The target is ADP-ribosylation/crystallin J1 from Paenibacillaceae.

Target sequence: MKTLFRPVGLIEMKLILDLELNGFPPRLPEQPIFYPVLNQAYADQIALEWNTKDKVFGSVGFVTEFNVASPFIDKYEEQIVGSRNHNELWIPAEDLEELNNNIEGQIKIVNVFYGSNYKGLTPELTIFEDKNPKEQFIIWKEILDYNSMDFYCEIKDNWKYIYMNFAFWKKTEFIEFGITDATKSEVLSTMKEYWNDHFPQTKLFEGNSEKN

Starting minibinder: MTKEEIASQILFLFRVLLRMAKQSGFDKEEFKEFLENAEKLVKEFKEKIGDDEEDKEKLKQFEKIAKKFKKILEN

Here is the predicted structure of the unmutated complex.
């Protein structure tokens, strides 16, 4: 089993979630090579320095981690790109379906970097319609305030958007909306508790240690 | 019913409608019945709310979503 990483943008992350965290979406015709990397620090650098600055990636870099069966993955040689910590594999696009079949467990987020222009995605045909990530959190708080059973049920139907935004909410201040840090922490703690009940096998990424 | 109970039932019906809309060949008569019930509850919610800005925003959201489900029914 080999552990690999891949920095992805907003749309690719959504497509991974649509595949239930079990695989990567097909490559575009102009992208003949799939580029997983061998260490997280390299993936973090790509996500931070490139994905956050480019609206094509949705101004966000999700760092994914996944494990691949050794019999499949050992046929690809490591490529050093630049310095010695920049090791990657070059997997032809036509091999991607077989790669997905050899992923062991779920793909998971191990880091995320939100650019200043991050606008996120909205769940269509839900109470969150046309709401940005900050506004989505305010609605989550309002649902919890009046009915914890509705809050519990909405998590199951909107889990993909929670998965993408949980770390964003943890690092974002909502005081301008009348939401104190204590209230924010209570809402997120309850969301995590109910998430773990719905999805015991899938951990939310909460972000790195906050300064405060 | 209280406004909170009405809102809870609207959210429940929207979840049912969304799940039906994702199914190929969903039952249009059943969809219409659930949508009509949701529209009735949205009107009742409107009658129960006062001047609270959060309630007014919630009402606008309910009306928007019900309208989009109606467009799905009409194809």
């Amino acid at each position: 089993m080999k552990t690999l990483f891949r920095p992805v943008g907003l749309i690719e992350m959504k497509l991974i979630l649509d595949l239930e965290l079990n695989g990567f979406p097909p490559r575009l015709p102009e992208q003949p090579i799939f580029y997983p990397v061998l260490n997280q620090a390299y993936a973090d650098q790509i996500a931070l320095e490139w994905n956050t600055k480019d609206k094509v990636f949705g101004s966000v870099g999700f760092v994914t981690e996944f494990n691949v069966a050794s019999p499949f993955i050992d046929k690809y040689e490591e490529q050093i790109v630049g310095s010695r910590n920049h090791n990657e594999l070059w997997i032809p696009a036509e091999d991607l379906e077989e790669l997905n079949n050899n992923i062991e467990g779920q793909i998971k987020i191990v880091n995320v970097f939100y650019g200043s222009n991050y606008k996120g995605l909205t769940p269509e045909l839900t109470i969150f319609e046309d709401k940005n990530p900050k506004e989505q959190f305010i609605i989550w708080k309002e649902i919890l305030d009046y009915n914890s059973m509705d809050f519990y049920c909405e998590i199951k139907d909107n889990w993909k958007y929670i998965y993408m935004n949980f770390a964003f909410w943890k690092k974002t201040e909502f005081i301008e909306f009348g939401i104190t840090d204590a209230t924010k922490s209570e809402v997120l703690s309850t969301m995590k508790e109910y998430w773990n009940d719905h999805f015991p096998q899938t951990k939310l990424f909460e972000g790195n240690s906050e300064k405060n | 019913m209280t406004k909170e109970e009405i809102a809870s039932q609207i959210l429940f019906l929207f979840r049912v409608l969304l799940r039906m809309a994702k199914q190929s060949g969903f039952d249009k008569e059943e969809f219409k019945e659930f949508l009509e019930n949701a529209e009735k509850l949205v009107k009742e919610f409107k009658e129960k709310i006062g001047d609270d800005e959060e309630d007014k925003e919630k009402l606008k959201q309910f009306e928007k979503i019900a309208k989009k489900f109606k467009k799905i029914l009409e194809n």

All structures and outcomes described here are computed predictions, and none has been measured in an experiment.

What happens when the starting binder takes Q61E and K68F? Both sit in helix 3, where Q61 hydrogen-bonds to the backbone of target I127 and E129, and K68 lies against target L125 and forms a salt bridge with E129.

The modelled interface deteriorates sharply, leaving no reliable pose, so the start remains the running best. Glutamate cannot donate hydrogen bonds as glutamine does, and phenylalanine cannot form a salt bridge; either could be costly beside this acidic loop.

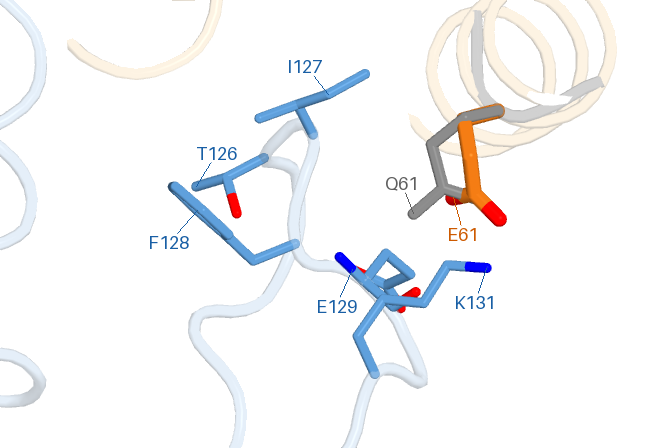
Q61E laid onto the starting pose near target I127, E129 and K131, with the old side chain gray, the new one orange and target residues blue. Only one of the repeated predictions is pictured each time, with dashes for its possible hydrogen bonds; the discussion ignores those that don't recur across predictions.

How does the binder fare with D55E and F69Y in helix 3? D55 has no regular partner, while F69 rests on target L125.

This mutant is predicted to bind better and becomes the running best. E55 hydrogen-bonds to target Y146, Y69 adds a hydrogen bond to the L125 backbone, and binder E54 no longer sits close to the like charge of target E142. Any of these could contribute.

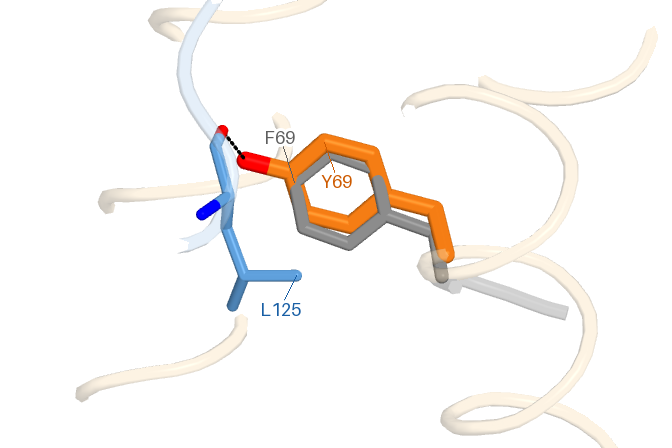
F69Y beside target L125.

What does E54R do on its own? In the running best, this helix 3 glutamate makes no lasting contact with the target.

The calculation strongly favors it, and R54 is carried forward. The arginine lies against target E142 and forms a salt bridge with it, while binder Q61 gains contact with target K131. A long, positive side chain probably suits this acidic neighbor much better than another carboxylate.

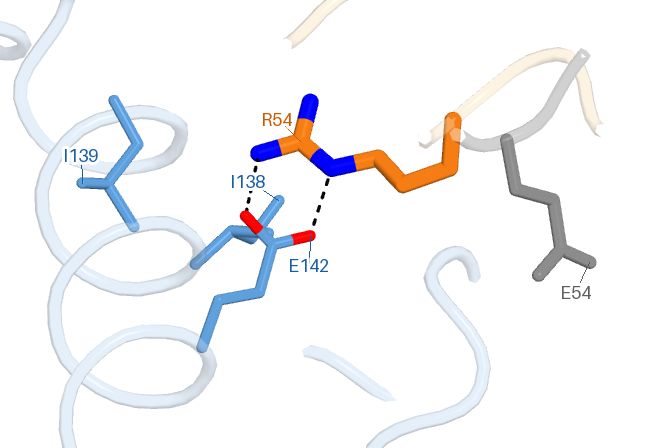
E54R with target I138, I139 and E142.

What follows from Y69F, which removes the hydroxyl that bonds to the backbone of target L125?

The score is essentially unchanged, and the running best keeps Y69. F69 still rests on L125, though binder R54 loses its packing against target E142. The hydroxyl appears to add little, which hints that the earlier gain owed more to D55E, although that mutation is not tested alone.

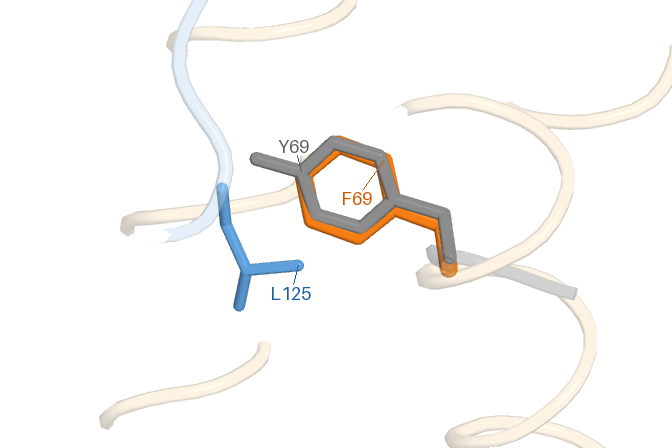
Y69F beside target L125.

How do L11S and F14Y affect the design? Both original side chains project from helix 1 onto target I127.

They are predicted to weaken binding greatly and are discarded. S11 only grazes target I127 and E154, Y14 has no consistent partner, and binder A7 and K58 lose interactions with target Y146. The likely cause is lost hydrophobic cover over I127, though the two mutations cannot be separated.

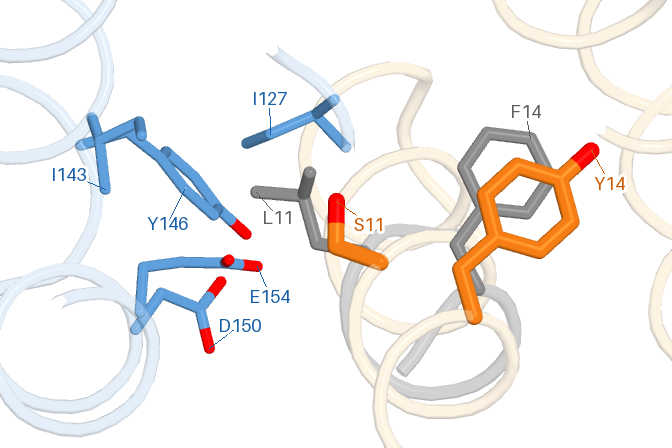
L11S and F14Y with target I127, I143, Y146, D150 and E154.

Where do E4K and K58M lead? E4, in helix 1, leans on target Y146. K58, in helix 3, touches and hydrogen-bonds to the same tyrosine and forms a salt bridge with target E142.

The modelled interface improves, giving a new running best. K4 still touches Y146, and M58 fits against target I127, I139, E142 and Y146. Binder R54 trades its salt bridge for packing on target I138 and F177 and a hydrogen bond to the F177 backbone, while binder F14 leaves I127. Methionine plausibly suits this largely nonpolar patch, but K4 may also help by adding positive charge near an acidic surface.

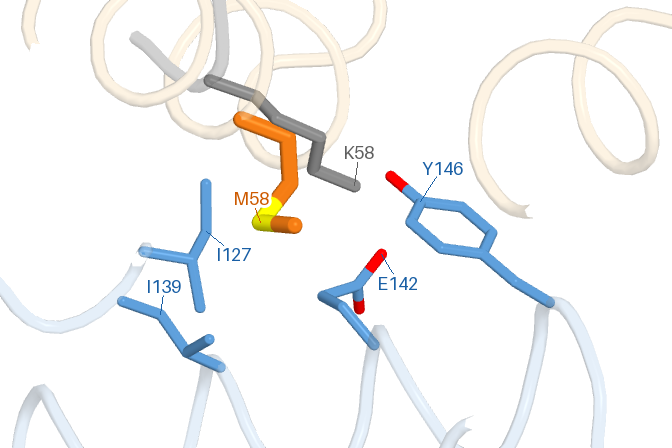
K58M among target I127, I139, E142 and Y146.

What is the effect of A7V with N75Q? A7, in helix 1, sits against target Y146, and N75, at the binder's tail, has no stable contact.

The mutant is inferior by the score and is set aside. V7 still meets Y146, and Q75 finds no partner. Binder L11 shifts from target I143 to D150, R15 loses its salt bridge to D150, and R54 leaves target I138. The bulkier valine may be nudging the binder out of place.

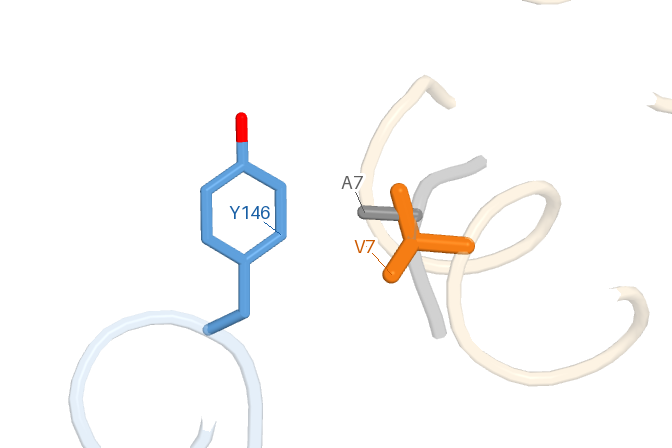
A7V beside target Y146.

And if A7V, at that same contact with target Y146, is paired with V42I? V42 lies in helix 2 and makes no sustained target contact.

The calculation disfavors this pair, so the running best stands. I42 gains no partner, L11 again moves off target I143, and R54 loses its packing on target I138 and F177. The recurring shift casts suspicion on the shared valine.

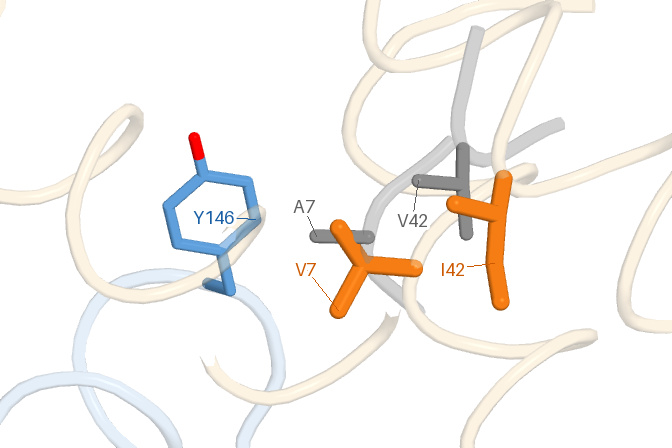
A7V and V42I, with target Y146.

What comes of L11N and Y69H? Binder L11 now touches target I127 and I143, and Y69 rests on target L125 and bonds to its backbone.

This mutant is predicted to bind far worse and is dropped. N11 barely reaches target I127 and D150, H69 keeps the L125 contact without the hydrogen bond, and R54 loses hold of target F177. Since that hydrogen bond seemed dispensable, a polar residue facing two isoleucines is the likelier problem, though histidine may contribute.

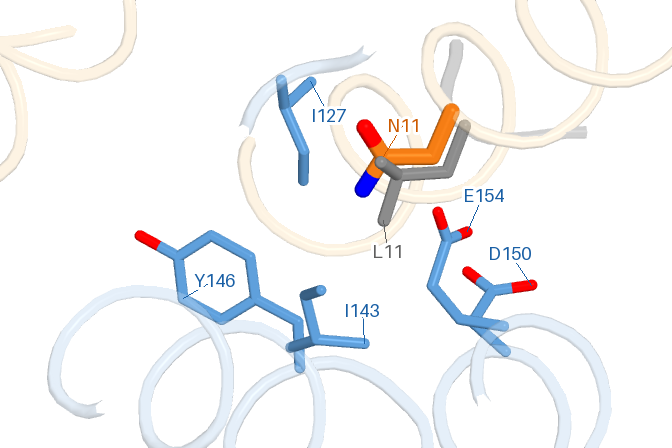
L11N with target I127, I143, Y146, D150 and E154.

How does the interface respond to A7W and Q61Y? A7 faces target Y146, while Q61 bonds to the backbone of target I127 and E129 and touches I127 and K131.

It deteriorates markedly in the model, and neither mutation is kept. W7 spreads over target E142, I143 and Y146, and Y61 reaches target I139, but the backbone bonds from position 61 disappear and binder L11 leaves I143. The added bulk apparently cannot replace the original fit.

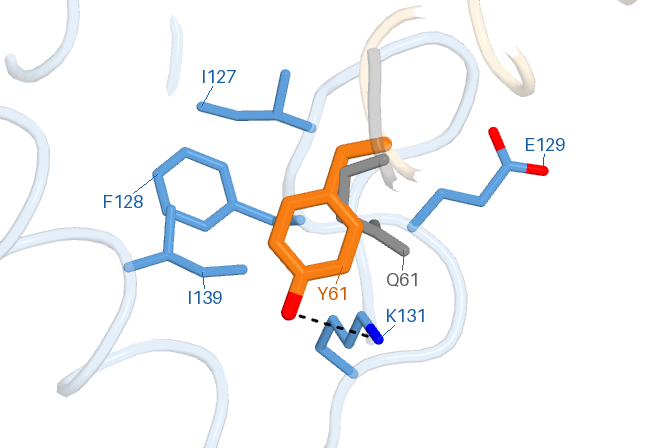
Q61Y with target I127, F128, E129, K131 and I139.

What about A7V together with M58L? A7 contacts target Y146, and M58 spans target I127, I139, E142 and Y146.

The pair is predicted to weaken binding and is not retained. L58 touches only I127 and Y146, and R54 slips off target I138 and F177. Leucine may lack methionine's reach, but with V7 present its own cost is uncertain.

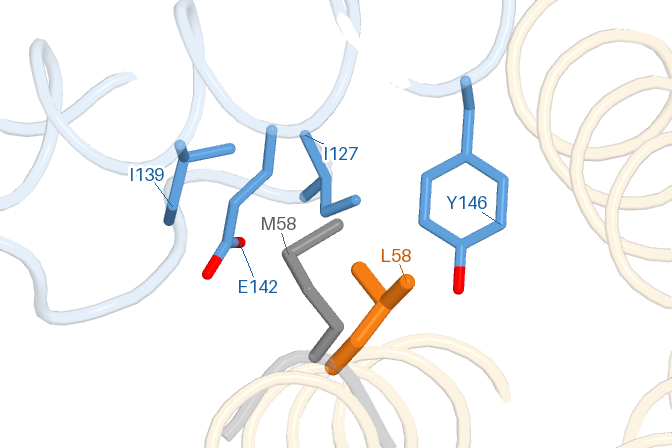
M58L among target I127, I139, E142 and Y146.

What results from R15M and Y69I? R15, in helix 1, forms salt bridges with target D150 and E154 and touches C153. Y69 lies on target L125 and bonds to its backbone.

The mutant is far inferior by the score and has no dependable pose, so the running best is unchanged. Methionine cannot pair with the acidic residues, and isoleucine removes the ring over L125; either loss could be responsible.

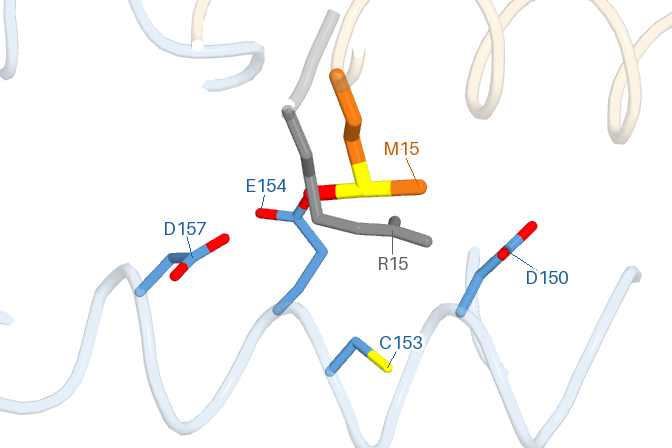
R15M with target D150, C153, E154 and D157.

What does A7V do alone, at the point where helix 1 meets target Y146?

It is disfavored by the calculation, and A7 stays. Valine keeps the Y146 contact, but L11 leaves target I143, R15 loses its bridge to target D150, and R54 leaves target I138. This mutation is therefore enough to incur a penalty and could account for the setbacks in the pairs containing it. The space beside Y146 probably favors a small side chain.

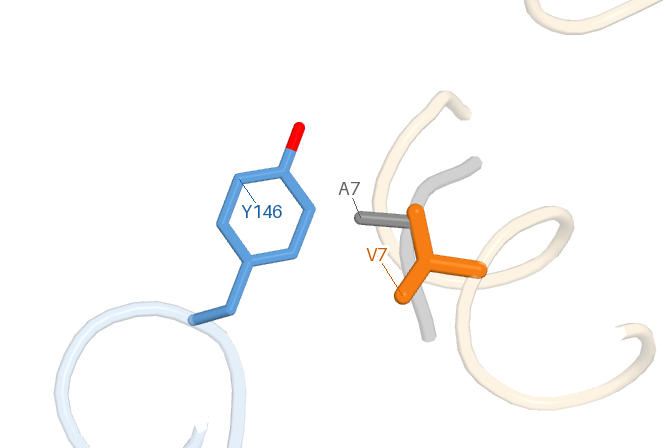
A7V on its own beside target Y146.

How do R54M and Q61K compare with the running best? R54 lies on target I138, E142 and F177 and bonds to the F177 backbone, while Q61 bonds to the backbone of target I127 and E129.

They are predicted to bind much worse, with no trustworthy pose, and are rejected. Methionine lacks arginine's charge and hydrogen-bond donors. Lysine cannot both donate and accept as glutamine does, and it might repel target K131. The share of each is unresolved.

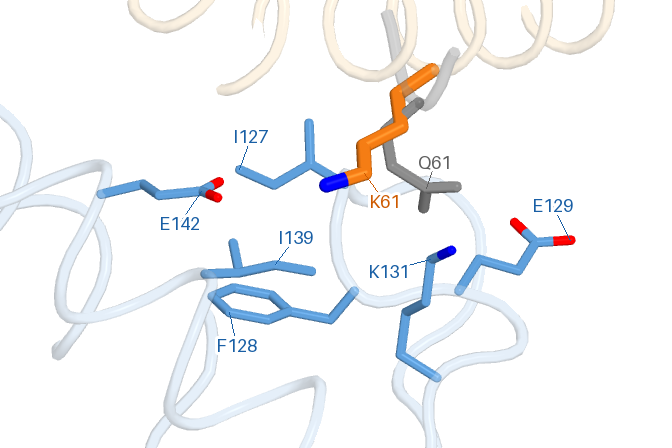
Q61K with target I127, F128, E129, K131, I139 and E142.

What happens with M58D and K68W? M58 nestles among target I127, I139, E142 and Y146, and K68 touches target L125 and pairs with E129.

The modelled interface deteriorates severely, no credible pose emerges, and the running best holds. Aspartate would put a negative charge among nonpolar groups and next to E142, while tryptophan would give up the E129 salt bridge. Both are plausible causes.

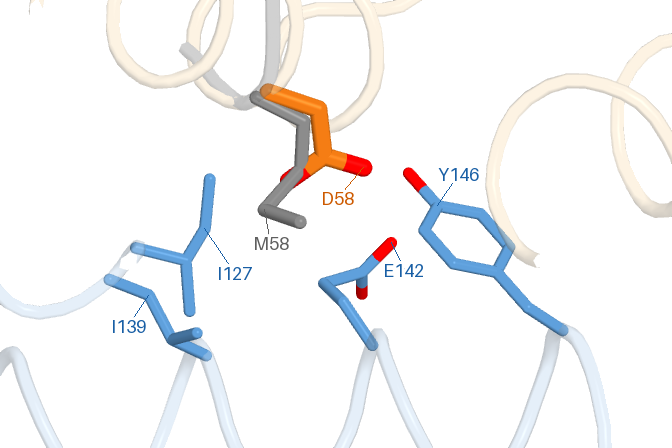
M58D laid onto the running best's pose among target I127, I139, E142 and Y146.

The best design overall carries E4K, E54R, D55E, K58M and F69Y. It is predicted to bind far better than the start, with a confidently modelled interface.

Final sequence: MTKKEIASQILFLFRVLLRMAKQSGFDKEEFKEFLENAEKLVKEFKEKIGDDEREKEMLKQFEKIAKKYKKILEN

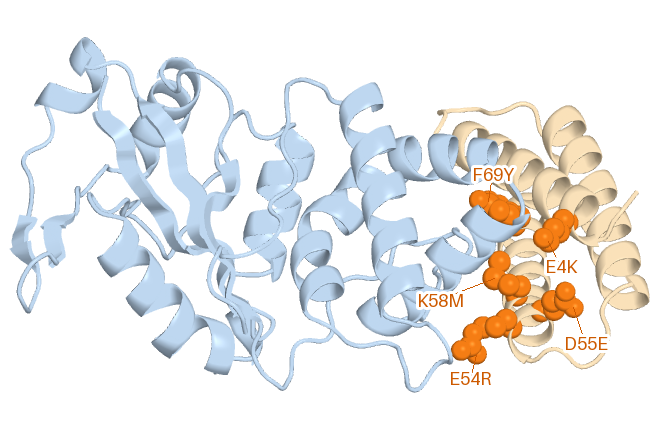
The final complex, with the target pale blue, the binder pale orange and side chains that differ from the start as orange spheres.

For this target, the predictions favor a hydrophobic center with charged and polar edges, presented by binder helices 1 and 3. Binder L11, M58 and F62 cover target I127, with L11 also reaching I143 and M58 reaching I139 and Y146. Binder L18, I65, I72 and an aromatic residue at 69, either tyrosine or phenylalanine, surround target L125.

At the edges, the clearest single gain comes from arginine at binder position 54, beside target E142 and F177. The favored designs also keep R15 against target D150 and E154, K64 and K68 against target D130 and E129, and Q61 bonded to the backbone of that loop.

The predictions argue against enlarging binder A7 or keeping glutamate at 54. On the evidence of paired mutations only, they also discourage polar residues at 11, aspartate at 58, replacing Q61, and removing the positive charge at 15, 54 or 68.